Interviewer: An arginine on a loop stands out at this site, where it meets three residues of the starting minibinder. It belongs to our target, an HTH gntR-type domain-containing protein.

The target sequence is: MLIRTDATSDVPLFAQIAASVRADAVARRLRPGDRLPSAREVASALGINLHTVLHAYQQLRDEGLVSMHRGRGAVVTAAADRLAELQPDIADIVARARERGLSRQALAALIHHTSEPEESP

The 82-residue binder starts as: SDDRAAFAKTARDYLWLLINEADLTDEQYDRMEREVERFVDRVAAGEVINIDDFDDDIRELFIELASDFGNYEYFAIAADDD

Here is the predicted structure of the unmutated complex.
């Protein structure tokens, strides 16, 4: 289990947990069919409230990255592979932005404000 | 108010996550499923449900969730039997 959090961060713990899982899926360290650690195990290992871990897992399920399977808990879906397919394009855009003097934060802001979805009439 | 419905829905979702992590027999799973849905229905209907029927970690989960909603009386915190 490699869920990574920083208690000193301004980012809520549940969002850090969800981001850690997404990062592992993008990096192909988590693959479709892999099981996440149980929410109880994570809460115990990190010394945080069970409620916080369940919040993160619910968010991942709502996004479709995990699904719930009886006796196995949260299981990574095929969405992980689709997400990982974007990694080379993300890496390229980050590198091009850096070459043009844009910080990662500035790039994220540009992505956030780029043509919003209403693409399909 | 919609707060009771939102609390009940979130509680159901968290309980389902935990049930699916557990190694339960078919009979235990079916019983847990019915108990969760009954709990959720009663909370949504405005009934005060005694959460002491749950294990300590589930009781703590509900206390934390009710705290997030800012209303223990509103969200089925343990009731007096009187």
């Amino acid at each position: 289990m490699l869920i990574r959090t920083d208690a000193t961060s301004d980012v809520p713990l549940f969002a850090q947990i969800a981001a850690s899982v997404r990062a592992d899926a993008v990096a192909r360290r988590l693959r479709p069919g892999d099981r996440l650690p149980s929410a109880r195990e994570v809460a115990s290992a990190l010394g945080i409230n069970l409620h916080t871990v369940l919040h993160a897992y619910q968010q991942l399920r709502d996004e479709g990255l995990v699904s719930m399977h009886r006796g196995r808990g949260a299981v990574v879906t095929a969405a992980a592979d689709r997400l990982a397919e974007l990694q080379p394009d993300i890496a390229d855009i980050v590198a091009r932005a850096r070459e043009r003097g844009l910080s990662r934060q500035a790039l994220a802001a540009l992505i956030h404000h780029t043509s919003e979805p209403e693409e399909s009439p | 108010s919609d707060d009771r419905a939102a609390f009940a829905k979130t509680a159901r979702d968290y309980l389902w996550l935990l049930i699916n992590e557990a190694d339960l027999t078919d009979e235990q799973y079916d019983r847990m499923e019915r108990e969760v849905e009954r709990f959720v229905d009663r909370v949504a209907a405005g009934e005060v449900i005694n959460i002491d029927d749950f294990d300590d970690d589930i009781r703590e989960l509900f206390i934390e969730l009710a705290s997030d909603f800012g209303n223990y009386e509103y969200f089925a915190i343990a009731a007096d039997d009187d």

How do they fit together?

Designer: All structures and outcomes here are computed, and none is measured. That arginine, target R70, meets binder helix 2 and the loop before it. Binder helix 1 lies across a hydrophobic patch of target L50, L54, Y57 and M68, while helix 3 reaches target R40 and H51. Each trial mutates the best design so far, the parent sequence.

Interviewer: Take D13E+L24M+L61F. Binder D13 bonds with target Q58 and R61, L24 grazes R70, and L61 rests against H51 and L54. What happens?

Designer: It scores far below the parent sequence, with no reliable pose. A longer acid or a bulky ring may fit badly, but the three effects can't be separated.

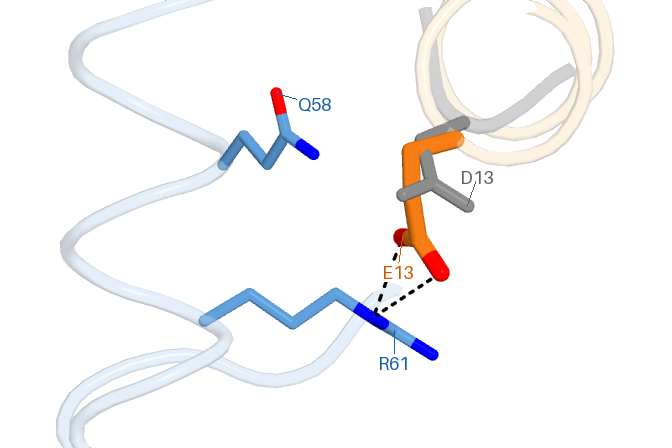
D13E is shown near target Q58 and R61, with the old side chain gray, the new one orange and target residues blue. These views use one predicted model apiece and draw its polar contacts as dashes; a bond that most other predictions lack is treated as absent in the text.

Interviewer: And T25D? This loop threonine hydrogen-bonds to target R70 through its backbone.

Designer: The mutation is predicted to be helpful and is carried forward. The backbone bond stays, so the contacts don't explain the gain, though a negative charge near the arginine plausibly helps.

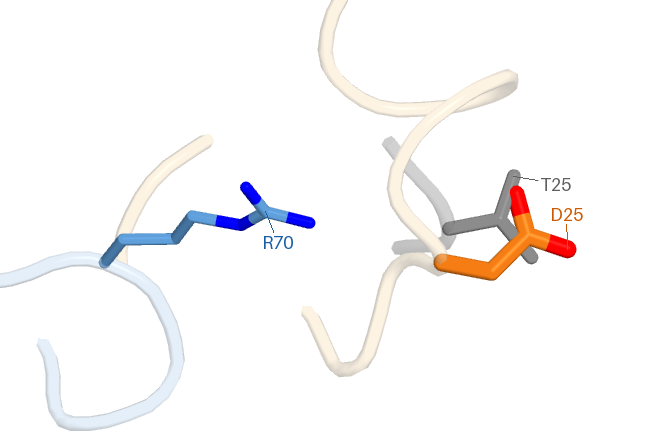
T25D is shown beside target R70.

Interviewer: What about Y14Q+N20E+L61S? Binder Y14 covers target L54, H55 and Q58, N20 lies along the stretch from M68 to G73, and L61 meets H51 and L54.

Designer: That is a far poorer predicted binder, and its placement is uncertain. Making two hydrophobic contacts polar could be responsible, as could crowding the target loop with glutamate.

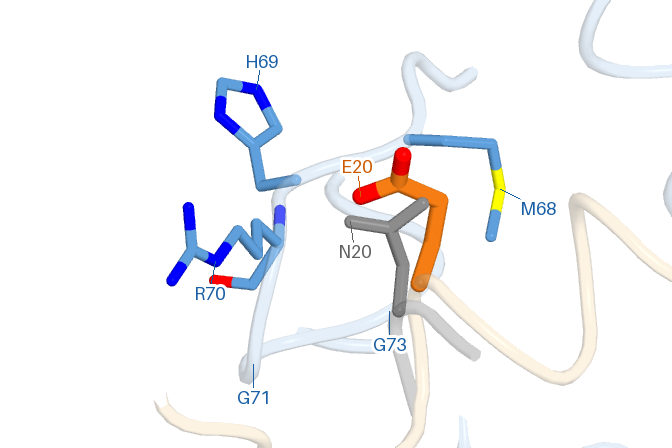
N20E is shown with target M68, H69, R70, G71 and G73.

Interviewer: Next is L18A+E21M+R34A. On helix 1, L18 touches target R40, L50 and L54, while E21 sits against S38 and A39, hydrogen-bonding to the A39 backbone. Binder R34 has no steady partner on the target.

Designer: It scores far below the parent sequence and finds no convincing pose. Lost packing and a lost hydrogen bond are both candidate causes.

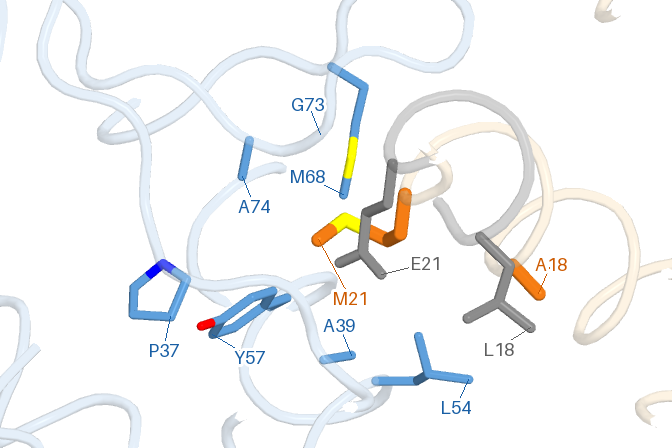
E21M and L18A are shown with target residues including A39, L54, Y57 and M68.

Interviewer: What does E21M do alone, at that contact with target S38 and A39?

Designer: It is predicted to be very harmful, leaving no dependable pose. Methionine has similar reach but no carboxylate, which suggests that the bond to the target backbone matters more than filling the space.

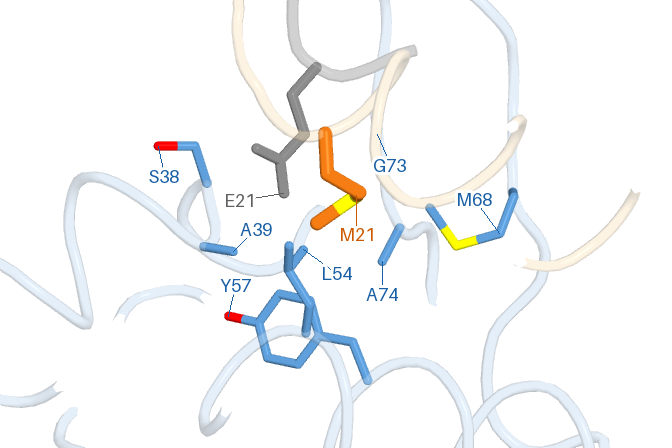
E21M is shown with target residues including S38, A39 and G73.

Interviewer: Consider L18F+D57G+E60S. Binder L18 sits on the hydrophobic patch. On helix 3, D57 forms a salt bridge with target R40, and E60 brushes N49.

Designer: This variant scores far below the parent sequence and can't be placed with confidence. Phenylalanine may be too large, while glycine removes the charge and may loosen the helix.

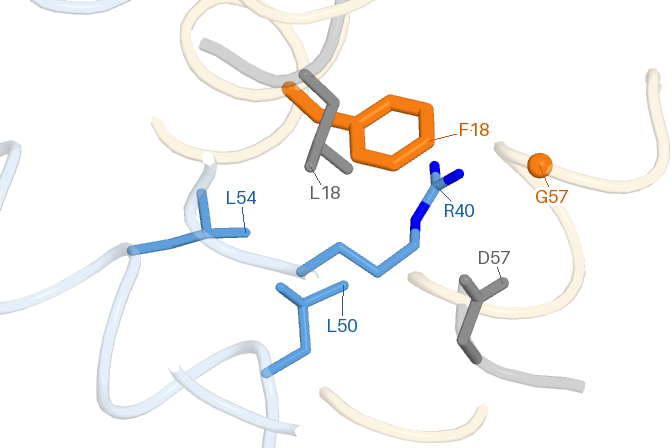
L18F and D57G are shown with target R40, L50 and L54.

Interviewer: How about N20S+D26E+L61V? Binder N20 lies against target M68, H69 and R70 and bonds to the loop's backbone, D26 pairs with R70, and L61 touches H51 and L54.

Designer: It is a better predicted binder and becomes the parent sequence. S20 keeps only the backbone-to-backbone bonds with target G71, R72 and G73. E26 retains the salt bridge, and V61 adds target L50 to its contacts. Elsewhere, binder D30 and E33 gain salt bridges to R70 and Y29 bonds to the G71 backbone, while L17 loses a contact with Q58. Perhaps the smaller serine lets the target loop settle against helix 2, but no single mutation can take the credit.

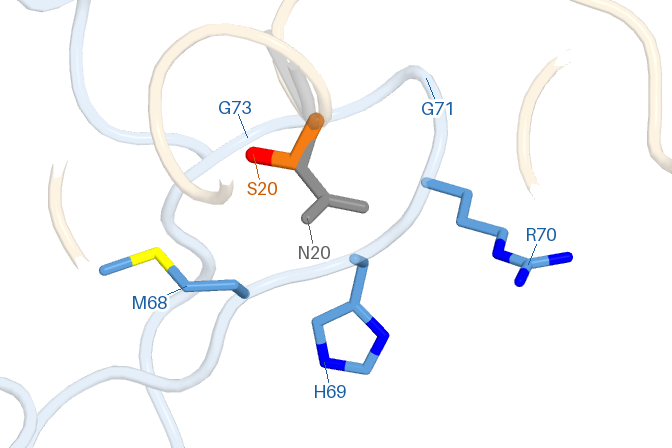
N20S is shown with target M68, H69, R70, G71 and G73.

Interviewer: And E21M in this new background, where E21 still meets target S38 and A39?

Designer: Again it is a far poorer predicted binder, without a trustworthy pose. The added bridges to target R70 apparently can't replace this glutamate.

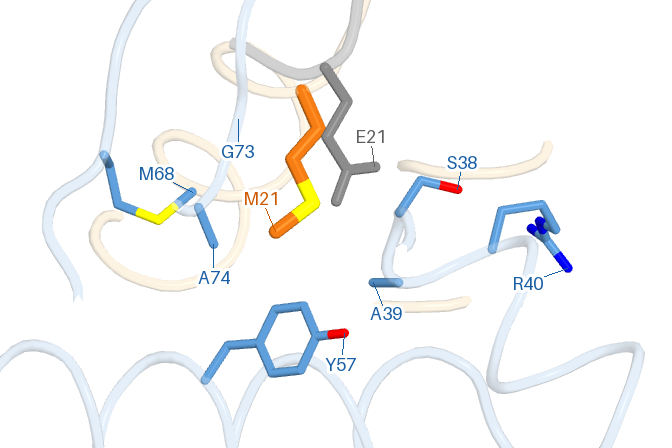
E21M is shown with target residues including S38, A39 and R40.

Interviewer: Y14L replaces the helix 1 tyrosine lying over target L54, H55 and Q58. How does it fare?

Designer: It scores far below the parent sequence. Leucine still touches L54 and Q58 but loses H55, so the broad ring is probably needed to span that surface.

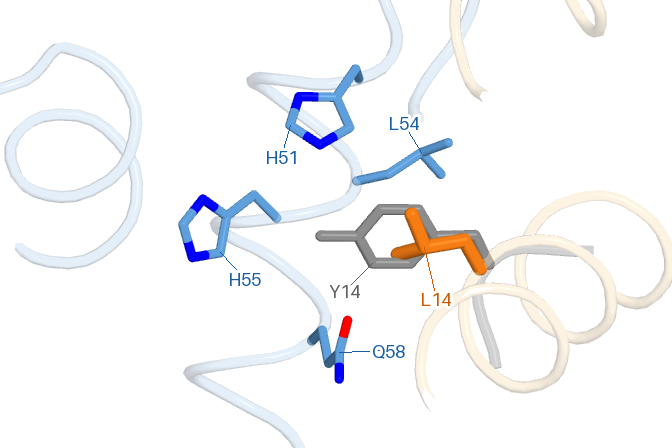
Y14L is shown with target H51, L54, H55 and Q58.

Interviewer: Now E21M+L24I+E26D. Binder E21 bonds to target A39, L24 has no steady contact, and E26 pairs with R70.

Designer: The combination is predicted to be very harmful, and no clear pose emerges. E21M does that alone, so we learn little about the other two.

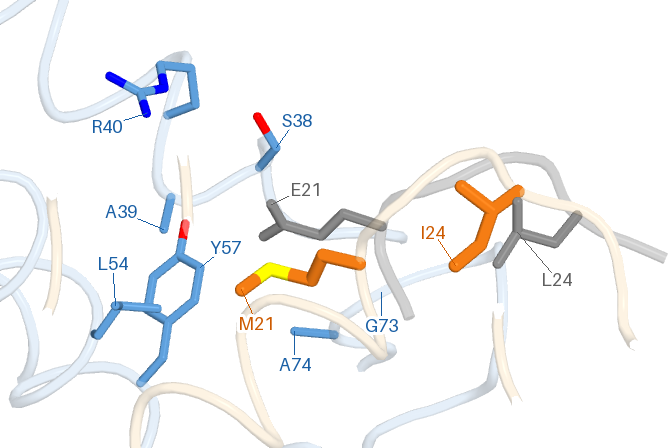
E21M and L24I are shown with target residues including S38, A39 and R40.

Interviewer: What of L65H, at a helix 3 leucine that only skims target H51?

Designer: It scores below the parent sequence. Histidine skims H51 too, so the contacts offer no explanation. A polar ring might pack less well within the binder.

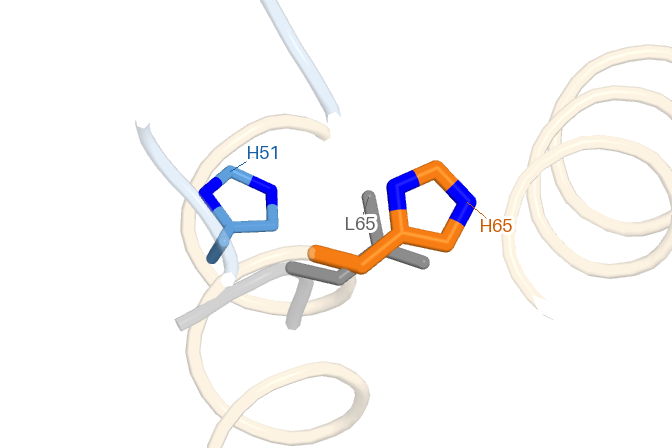
L65H is shown beside target H51.

Interviewer: And A22M, where a loop alanine lightly touches target G71?

Designer: It is predicted to be harmless, with no real gain, so alanine stays. Methionine makes the same glancing contact, suggesting that its extra bulk goes unused.

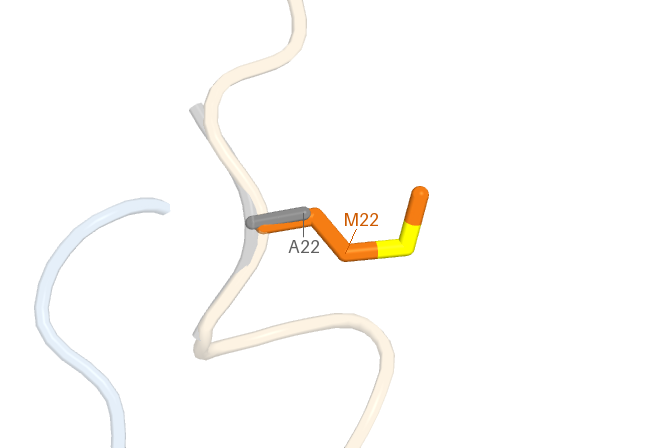
A22M is shown with no target residue close enough to draw.

Interviewer: D30E lengthens a helix 2 acid that pairs with target R70. What follows?

Designer: It scores about level with the parent sequence and isn't kept. The salt bridge fades to a faint contact, perhaps tolerated because binder E26 and E33 also serve R70.

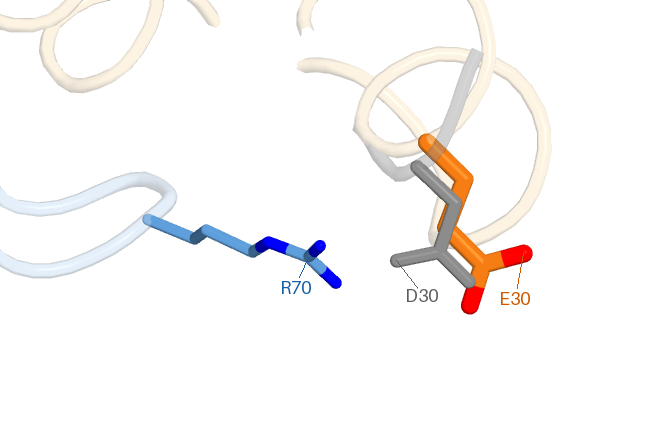
D30E is shown beside target R70.

Interviewer: What about L17S? That helix 1 leucine nestles among target L54, Y57 and M68.

Designer: The result is a far poorer predicted binder with no reliable placement. Small, polar serine probably leaves that hydrophobic surface uncovered.

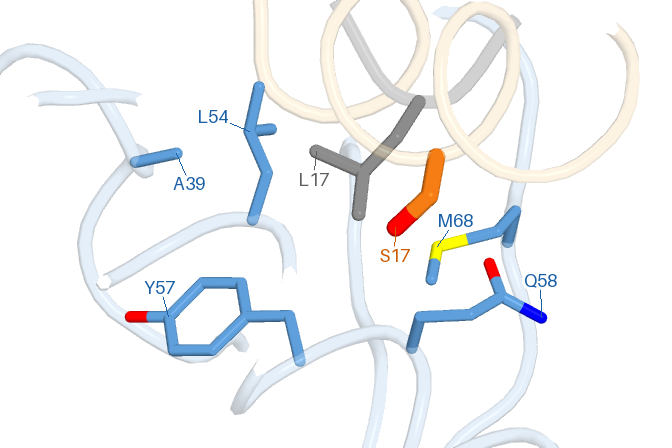
L17S, laid onto the earlier design's pose, is shown with target residues including L54, Y57 and M68.

Interviewer: Take L18A+D68K+F75L. Binder L18 contacts target R40, L50 and L54, D68 on helix 3 hydrogen-bonds to H51, and loop residue F75 has no lasting target contact.

Designer: It scores far below the parent sequence, and the pose is uncertain. Trimming the leucine or reversing the charge beside H51 could explain it, though neither is tested alone.

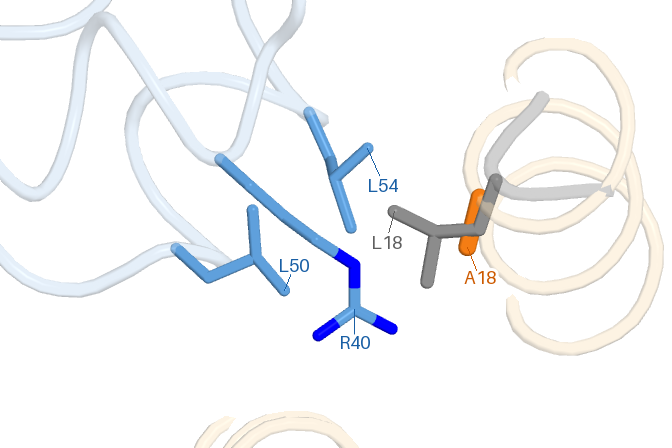
L18A is shown with target R40, L50 and L54.

Interviewer: And L65A, shortening the leucine that skims target H51?

Designer: That is predicted to be very harmful. Alanine makes no steady target contact, and binder V61 loses its hold on target L50, H51 and L54. Together with L65H, this suggests that leucine helps position helix 3.

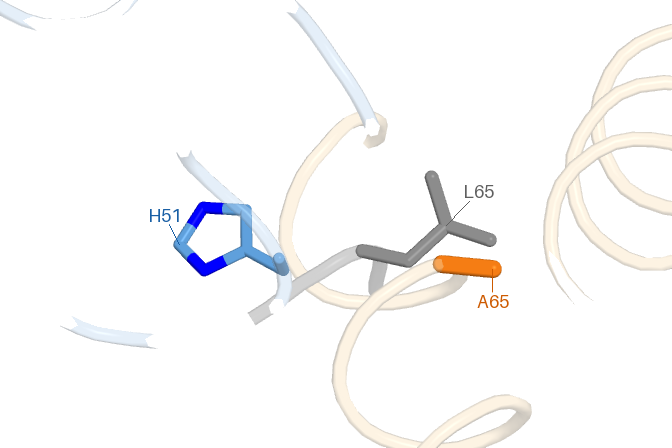
L65A is shown beside target H51.

Interviewer: Which design comes out best overall?

Designer: The one carrying N20S+T25D+D26E+L61V. It scores far above the start and has a confidently predicted interface.

Its sequence is: SDDRAAFAKTARDYLWLLISEADLDEEQYDRMEREVERFVDRVAAGEVINIDDFDDDIREVFIELASDFGNYEYFAIAADDD

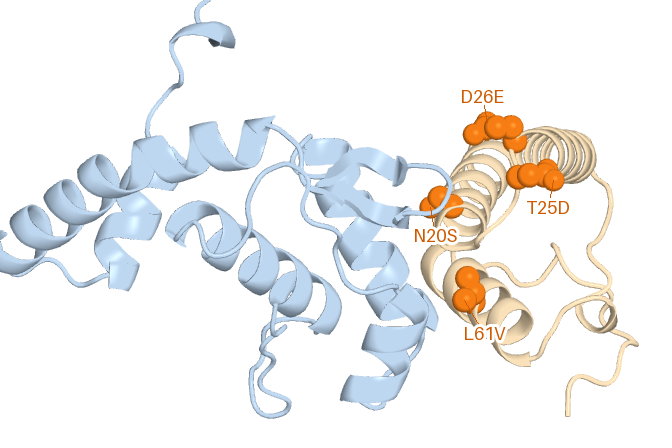
The final complex is shown with the target pale blue, the binder pale orange and side chains that differ from the start as orange spheres.

Interviewer: So what does this target want from a binder?

Designer: The predictions favor a hydrophobic face on helix 1, with tyrosine at 14 spanning target L54, H55 and Q58, and leucines at 17 and probably 18. They strongly favor keeping glutamate at 21, bonded to the target's A39 backbone.

Around target R70, they favor acids at binder 25, 26, 30 and 33, although the bridge from 30 looks dispensable. Serine at 20 and valine at 61 suit the site, at least together with E26. Helix 3 does best with leucine at 65, and it offers D57 to target R40 and E64 and D68 to H51, contacts not tested individually.

They argue against methionine at 21, leucine at 14, serine at 17, and a small or polar replacement at 65, even though that position hardly meets the target.